The binder, a nanobody, covers a patch of a phage protein made up of a bit of helix, neighbouring strands and several loops, where nonpolar and charged side chains mingle.

Target sequence: MTDTAITHGELCIIAERFLRNNGFKVAFHDRFIAAVSTGEQPDALAFRNLASCLIEAKVSRSDFLADRKKRFRVNPELGMGDWRFFICEPGLISIEELPEGWGLLHVKNGRVYKVWGWPGNAVWSSRKPFKANKQAECDYMYSALRRLQIRGYLPEVYAGIPKILKEAV

Starting nanobody: QVQLQESGGGLVQAGGSLRLSCAASGITLSNYPMAWYRQTPGKQRERIAIIYMEGNIYYVDSVKGRFTISRDDAKNTMYLQMNSLIPEDTAVYYCNLLIDEDFKLVQFWGRGTQVTVSS

The predicted pose of the binder on its target:
């Protein structure tokens, strides 16, 4: 079985899981669609205390080059994510061609590699490469909570928090 | 102050081997990606191998299987083992360090070392 081409959807799922496994305990991939005023639809967006991280999945050079023209890329202050990364297979995007402030992740054989811009330990909240559009992030999170409200699950926020010590792994 | 010093170049017969070294001072190499570039007369400098901080490595097709990039963290030195050399490998070889200064990419280069492969 030699089909090793990764799809955009697979990258989005991998990106969400990677963020969740790396300290961003509230994470979403591209199957969650929120109405935010800028029109940005992250491939993955995740939150931890005092910081957010956006990942954009790229499977082609043309998709990567087209990304630069989006309004929230030309005007980075309109974009979501205090931290922003591209994720792709090796060879698609080089470090030298990244927009300023953006990092890079590679996926090879299902494993994620931190190629550029991933901070050491507890740096996430203190020195951020972007000043994310926090109103857009609030709209994004409101959309998620609103969906829970509509489906009858929002009252779960009043229940106790079981087994927080066991959420790792 | 970051300084990179290449060594190990020279004249070698086709089919032979050379090992290039890039010693660094003023910075810990394991924190940053490093690469080898080469430049042949009349052509643009090209990256042929890169090693990232997690140890993952990528090569261009023309050297894959023949060249091996490595890093010795204890010696703060990057290497390029070049085997099965062919005349087309004749070039000046440069080591390159990519660092992040306040979210901006900054590149450092060595002065280069000549490799000449005779037929």
């Amino acid at each position: 079985m030699t089909d090793t081409a990764i799809t955009h959807g697979e990258l989005c799922i991998i990106a969400e899981r990677f963020l969740r496994n790396n300290g961003f305990k509230v994470a979403f991939h591209d199957r969650f669609i929120a109405a935010v005023s800028t029109g940005e639809q992250p491939d993955a967006l995740a939150f931890r205390n005092l910081a957010s991280c956006l990942i954009e999945a790229k499977v082609s050079r043309s998709d990567f080059l087209a990304d630069r023209k989006k309004r929230f890329r030309v005007n980075p202050e309109l974009g979501m994510g205090d931290w922003r990364f591209f994720i792709c297979e090796p060879g698609l995007i080089s470090i030298e061609e990244l927009p300023e402030g953006w990092g890079l992740l590679h996926v090879k054989n299902g494993r994620v590699y931190k190629v550029w811009g991933w901070p050491g330990n507890a740096v996430w909240s203190s020195r951020k490469p972007f000043k994310a559009n926090k109103q857009a992030e609030c709209d994004y999170m409101y959309s998620a909570l609103r969906r829970l409200q509509i489906r009858g699950y929002l009252p779960e926020v009043y229940a106790g928090i079981p087994k927080i010590l066991k959420e790792a792994v | 102050q970051v300084q990179l010093q290449e060594s190990g170049g020279g004249l070698v017969q086709a089919g032979g081997s050379l090992r290039l070294s890039c010693a660094a001072s003023g910075i810990t190499l394991s924190n940053y990606p490093m690469a080898w570039y080469r430049q042949t007369p009349g052509k643009q400098r090209e990256r042929i191998a890169i090693i990232y901080m997690e140890g993952n490595i990528y090569y261009v097709d023309s050297v894959k299987g023949r060249f091996t990039i490595s890093r010795d963290d204890a010696k703060n030195t990057m290497y390029l083992q070049m085997n099965s050399l062919i005349p087309e490998d004749t070039a000046v070889y440069y080591c390159n360090l990519l660092i992040d200064e306040d979210f901006k990419l900054v590149q450092f280069w060595g002065r280069g070392t000549q490799v000449t492969v005779s037929s």

Numbering is sequential along each chain, not by an antibody scheme. Every structure and binding change here is a computational prediction, not an observation. Each variant is made from and compared with the current lead, initially the starting nanobody. Mutated positions always belong to the binder.

## Variant 1

Problem: What happens to binding with tyrosine in place of Asp102, in CDR3?

Solution: Binding probably deteriorates. Aspartate forms a salt bridge with target Arg127. Tyrosine still touches that arginine but is uncharged, which likely explains the loss.

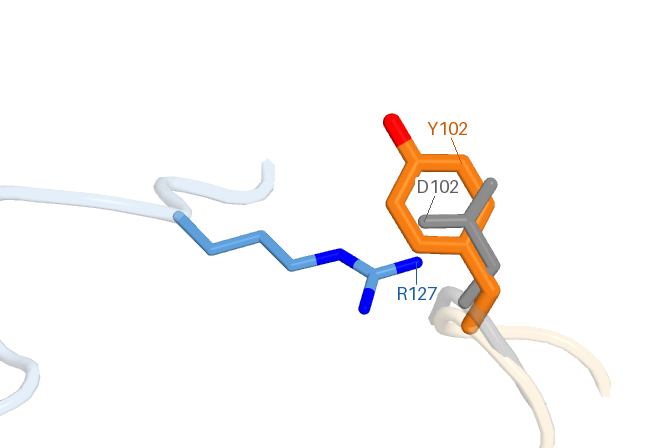
Tyrosine in place of Asp102 beside target Arg127, with the old side chain gray, the new one orange and target residues blue. These views use one predicted model apiece and draw its polar contacts as dashes; only those that persist from model to model count as bonds in the text.

## Variant 2

Problem: Do threonine in place of Asp100 and alanine in place of Phe103, both in CDR3, favour binding or disfavour it?

Solution: They strongly disfavour it, by prediction. Asp100 rests against target Trp116, and Phe103 nestles among target Trp83, Arg127, Lys128 and Pro129. The variant cannot be placed reliably. Losing the ring is a plausible cause, though neither mutation is isolated.

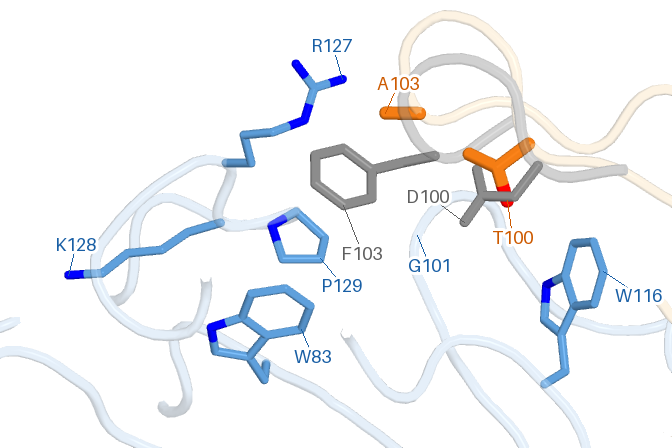
Threonine at 100 and alanine at 103, near target Trp83, Trp116, Arg127, Lys128 and Pro129.

## Variant 3

Problem: Is valine in place of Glu54, in CDR2, expected to keep, gain or lose binding?

Solution: It is likely to lose a great deal. Glutamate touches target Lys114 and hydrogen-bonds to its backbone. Valine's side chain cannot make that bond, which may be why no dependable complex emerges.

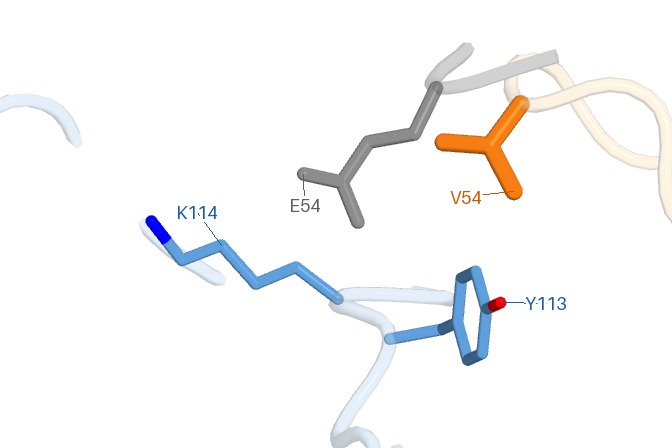
Valine in place of Glu54, with target Tyr113 and Lys114.

## Variant 4

Problem: Are arginine in place of Lys104 and glutamine in place of Leu105, in CDR3, expected to increase affinity?

Solution: No; a decrease is expected. Arginine turns lysine's simple contact with target Glu100 into a salt bridge. Glutamine keeps leucine's contacts with target Ile95 and Trp116 and hydrogen-bonds to the Ile95 backbone, but loses target Glu96. A polar group on this greasy surface may cost more than the new bonds repay, although either mutation could be responsible.

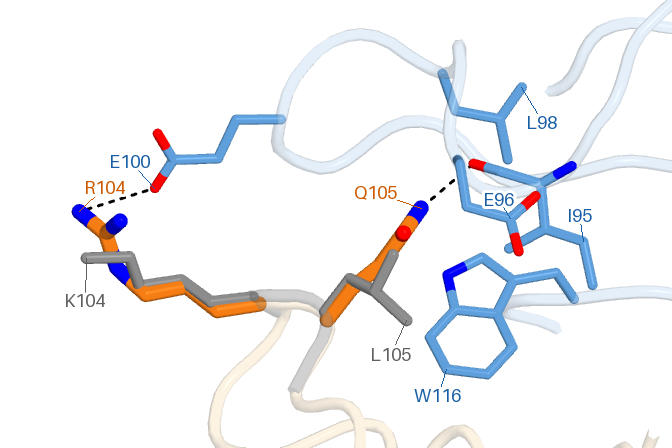
Arginine at 104 and glutamine at 105, with target Ile95, Glu96, Glu100 and Trp116.

## Variant 5

Problem: Is the interaction likely to be reinforced by proline in place of Asn56, in CDR2, and isoleucine in place of Phe103?

Solution: No, it is likely to be severely undermined. Asn56 lies against target Tyr113 and Phe103 fills the site by target Trp83, but the variant's placement is uncertain. Proline may strain its loop, or isoleucine may substitute poorly for a flat ring.

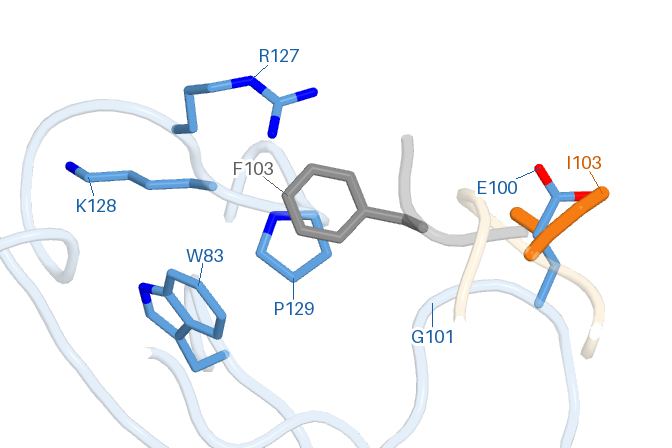
Isoleucine in place of Phe103, laid onto the earlier design's pose, with target Trp83, Arg127, Lys128 and Pro129.

## Variant 6

Problem: Does asparagine in place of Lys104 undermine what the current lead does well?

Solution: Yes, predicted binding falls sharply. Lysine reaches target Glu100, whereas the variant has no trustworthy bound arrangement. Asparagine presumably lacks the length and positive charge that suit this acidic neighbour.

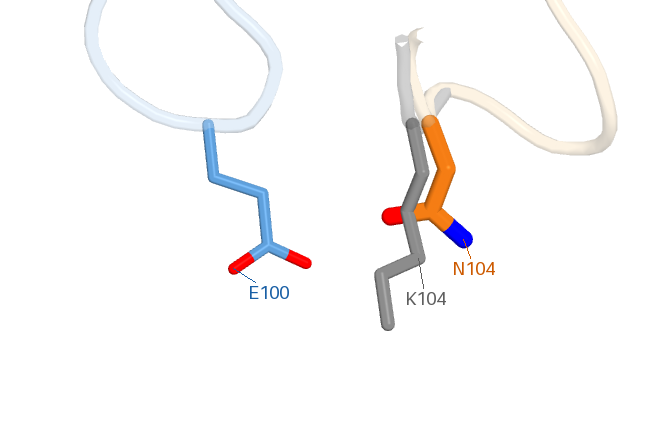
Asparagine in place of Lys104, with target Glu100.

## Variant 7

Problem: What happens to binding with aspartate in place of Ile99, in CDR3?

Solution: Binding probably deteriorates greatly, and the complex becomes uncertain. Isoleucine only grazes target Trp116, so lost contact explains little. A charge here might disturb the loop's own shape.

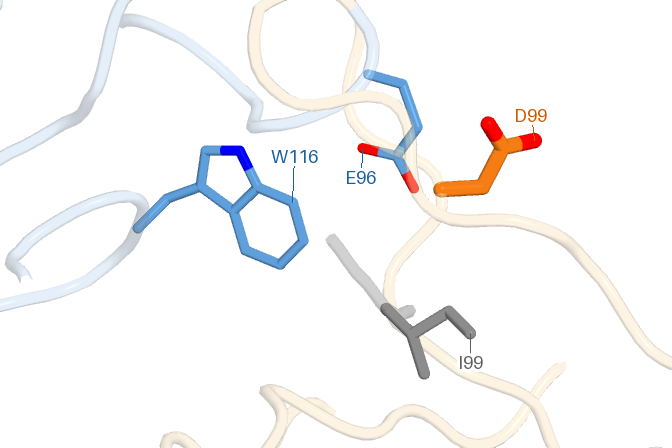
Aspartate in place of Ile99, laid onto the earlier design's pose, with target Glu96 and Trp116.

## Variant 8

Problem: Does glutamine in place of Phe103 favour binding or disfavour it?

Solution: It is predicted to disfavour it heavily. The ring's contacts with target Trp83, Arg127, Lys128 and Pro129 give way to no convincing fit. This mutation stands alone, showing that the position matters and suggesting that it needs a broad nonpolar face.

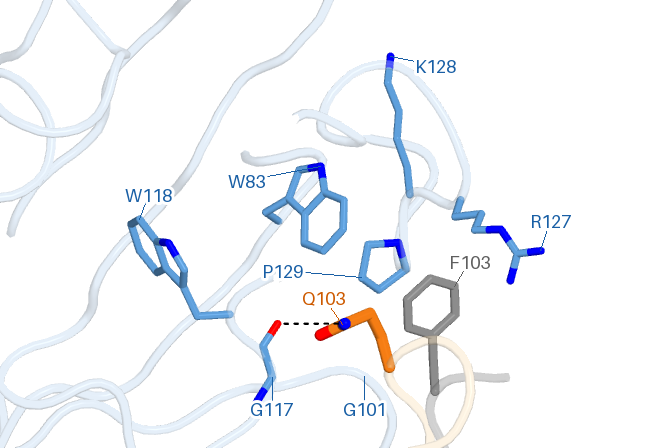
Glutamine in place of Phe103, with target Trp83, Arg127, Lys128 and Pro129.

## Variant 9

Problem: With aspartate in place of Asn31, in CDR1, and valine in place of Ile99, is the binder expected to keep, gain or lose binding?

Solution: It is likely to gain binding, and becomes the current lead. Neither residue at 31 touches the target consistently, and valine, like isoleucine, just brushes target Trp116. Elsewhere, binder Leu98 gains contact with target Glu96, and binder Phe103 forms a backbone-to-backbone hydrogen bond with target Gly101. CDR3 may settle better, but neither mutation can be credited alone.

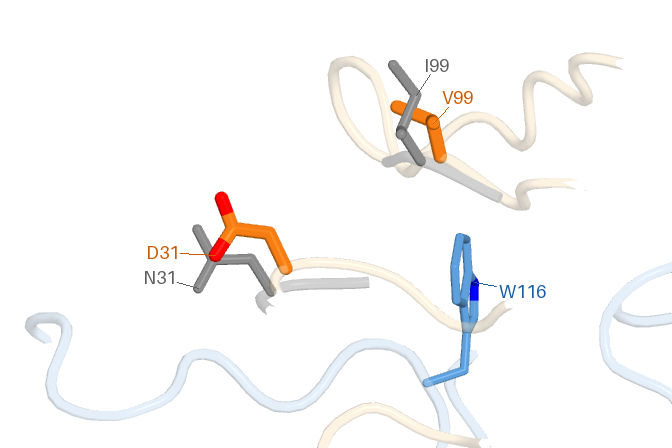
Aspartate at 31 and valine at 99, with target Trp116.

## Variant 10

Problem: Is aspartate in place of Tyr52, in CDR2, expected to increase affinity?

Solution: No; a large decrease is expected. Tyrosine spreads across target Ile95, His106 and Val115, while the variant finds no reliable position. A small charged group probably covers this largely nonpolar surface poorly.

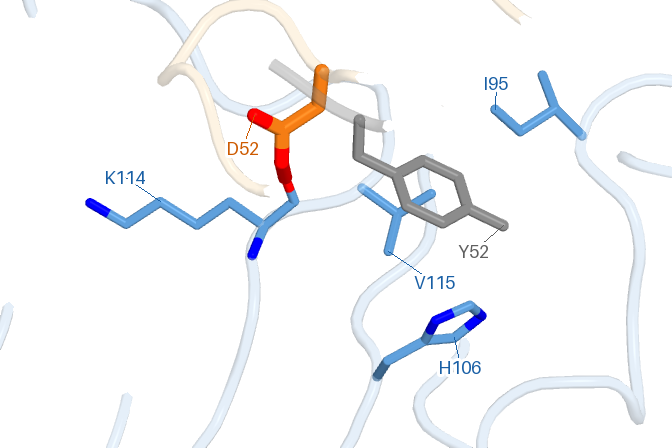
Aspartate in place of Tyr52, with target Ile95, His106, Lys114 and Val115.

## Variant 11

Problem: Is the interaction likely to be reinforced by isoleucine in place of Leu98, in CDR3?

Solution: No, it is likely to be badly undermined. Leucine fits against target Ile95, Glu96 and Trp116; with isoleucine, the binding arrangement is unresolved. The two are equally large and similarly greasy, so branching nearer the backbone may spoil a close fit.

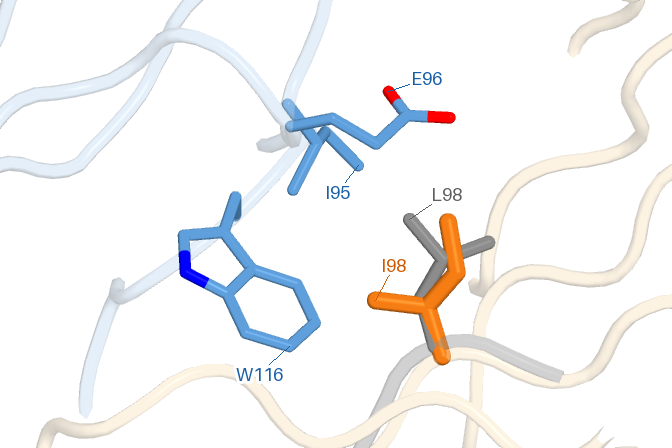
Isoleucine in place of Leu98, with target Ile95, Glu96 and Trp116.

## Variant 12

Problem: Does asparagine in place of Asp100 undermine what the current lead does well?

Solution: No, it is predicted to build on it, and this variant takes over as the current lead. Both residues lean on target Trp116, so the contacts do not explain the gain. A neutral amide of the same shape may sit more comfortably against the ring.

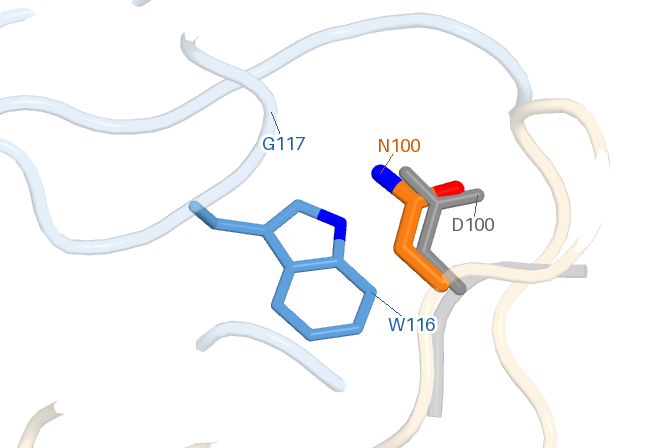
Asparagine in place of Asp100, with target Trp116 and Gly117.

## Variant 13

Problem: What happens to binding with aspartate in place of Asn56 and threonine in place of Asn100?

Solution: Binding probably deteriorates greatly. Position 56 leaves target Tyr113 for a salt bridge with target Lys108, while threonine keeps the contact with target Trp116. Binder Glu54 gains contact with target Lys114, but binder Leu105 loses target Ile95. The interface may be shifting away from its nonpolar centre, through either mutation or both.

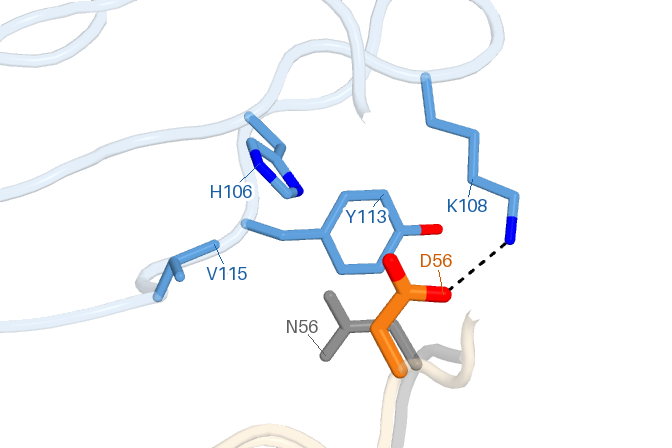
Aspartate in place of Asn56, with target His106, Lys108, Tyr113 and Val115.

## Variant 14

Problem: Does glutamate in place of Asp102 favour binding or disfavour it?

Solution: Neither, the prediction suggests, so the current lead stays. Both acids form a salt bridge with target Arg127, implying that charge matters more here than length.

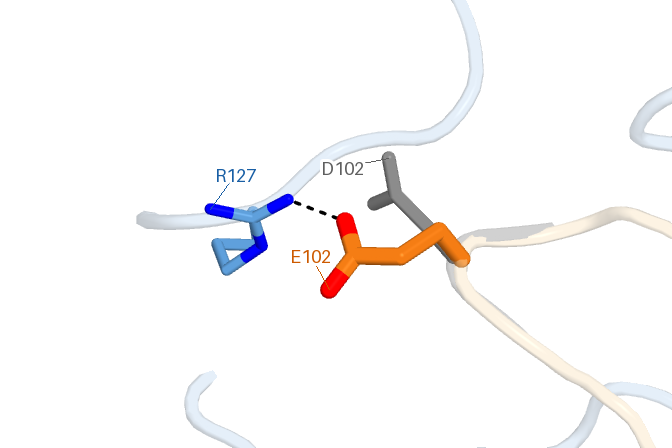
Glutamate in place of Asp102, with target Arg127.

## Variant 15

Problem: With phenylalanine in place of Tyr58, in CDR2, and valine in place of Asp102, is the binder expected to keep, gain or lose binding?

Solution: It is likely to lose binding. Phenylalanine preserves tyrosine's contacts with target Pro90 and Gly91, and binder Glu54 gains contact with target Lys114. Valine, however, gives up the salt bridge to target Arg127 and makes no lasting contact. That is the likelier cause, given variant 1, though it is not isolated.

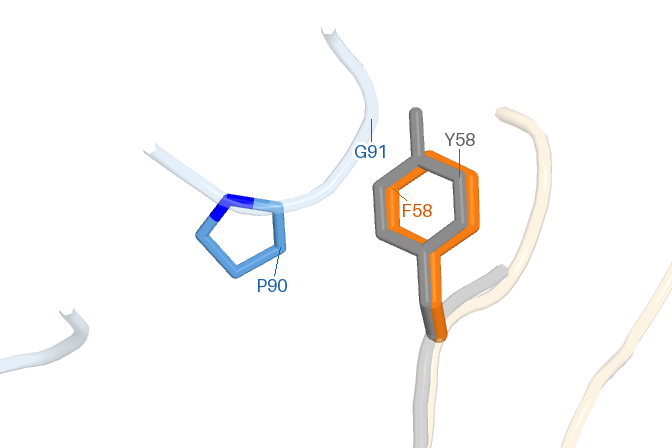
Phenylalanine in place of Tyr58, with target Pro90 and Gly91.

## Variant 16

Problem: Is histidine in place of Tyr32, in CDR1, expected to increase affinity?

Solution: Yes, an increase is expected, and this becomes the current lead. Neither residue stays in touch with the target, so contacts offer no explanation. An indirect effect through neighbouring binder Pro33 is conceivable.

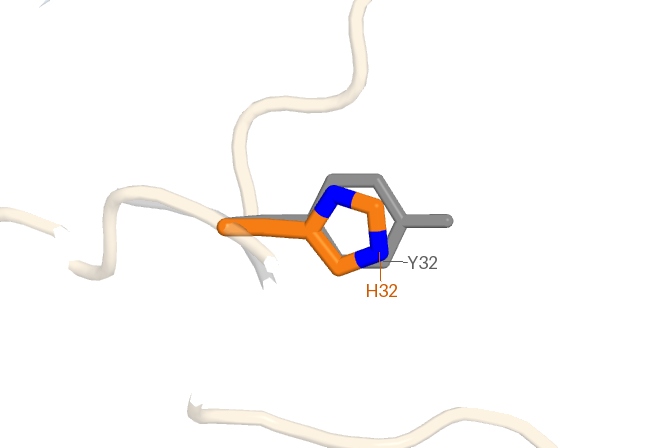
Histidine in place of Tyr32, with no target residue close enough to be drawn.

## What this target wants

The best design is variant 16, carrying Asp31, His32, Val99 and Asn100. It is predicted to bind far better than the start, with a confidently modelled interface.

Its sequence: QVQLQESGGGLVQAGGSLRLSCAASGITLSDHPMAWYRQTPGKQRERIAIIYMEGNIYYVDSVKGRFTISRDDAKNTMYLQMNSLIPEDTAVYYCNLLVNEDFKLVQFWGRGTQVTVSS

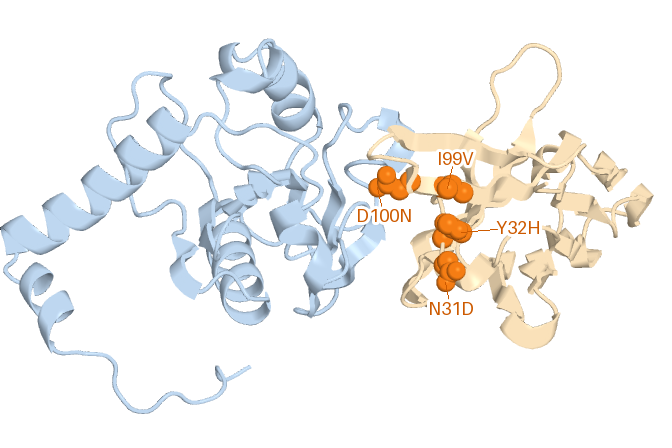
The whole final complex, with the target pale blue, the binder pale orange and side chains that differ from the start as orange spheres.

The predictions favour a nonpolar centre, with binder Pro33, Tyr52, Leu98 and Leu105 covering the region of target Ile95 and Trp116, and binder Phe103 beside target Trp83. Around it, they favour an acid at binder position 102 for target Arg127 and lysine at 104 for target Glu100. Binder Glu54 bonds to the backbone of target Lys114 and, in the best design, pairs with target Arg111. The framework's Tyr37 and Arg47 hold target Glu96 but, like Pro33, are never varied.

Predicted gains come from modest changes at or beyond the interface's edge: neutral asparagine at binder position 100, histidine at 32, and aspartate at 31 together with valine at 99. The predictions argue against replacing the rings at 52 and 103 with smaller side chains, reshaping Leu98, charging position 99, or removing the charges at 54, 102 and 104. They also caution against counting on a new salt bridge when existing close contacts are lost alongside it.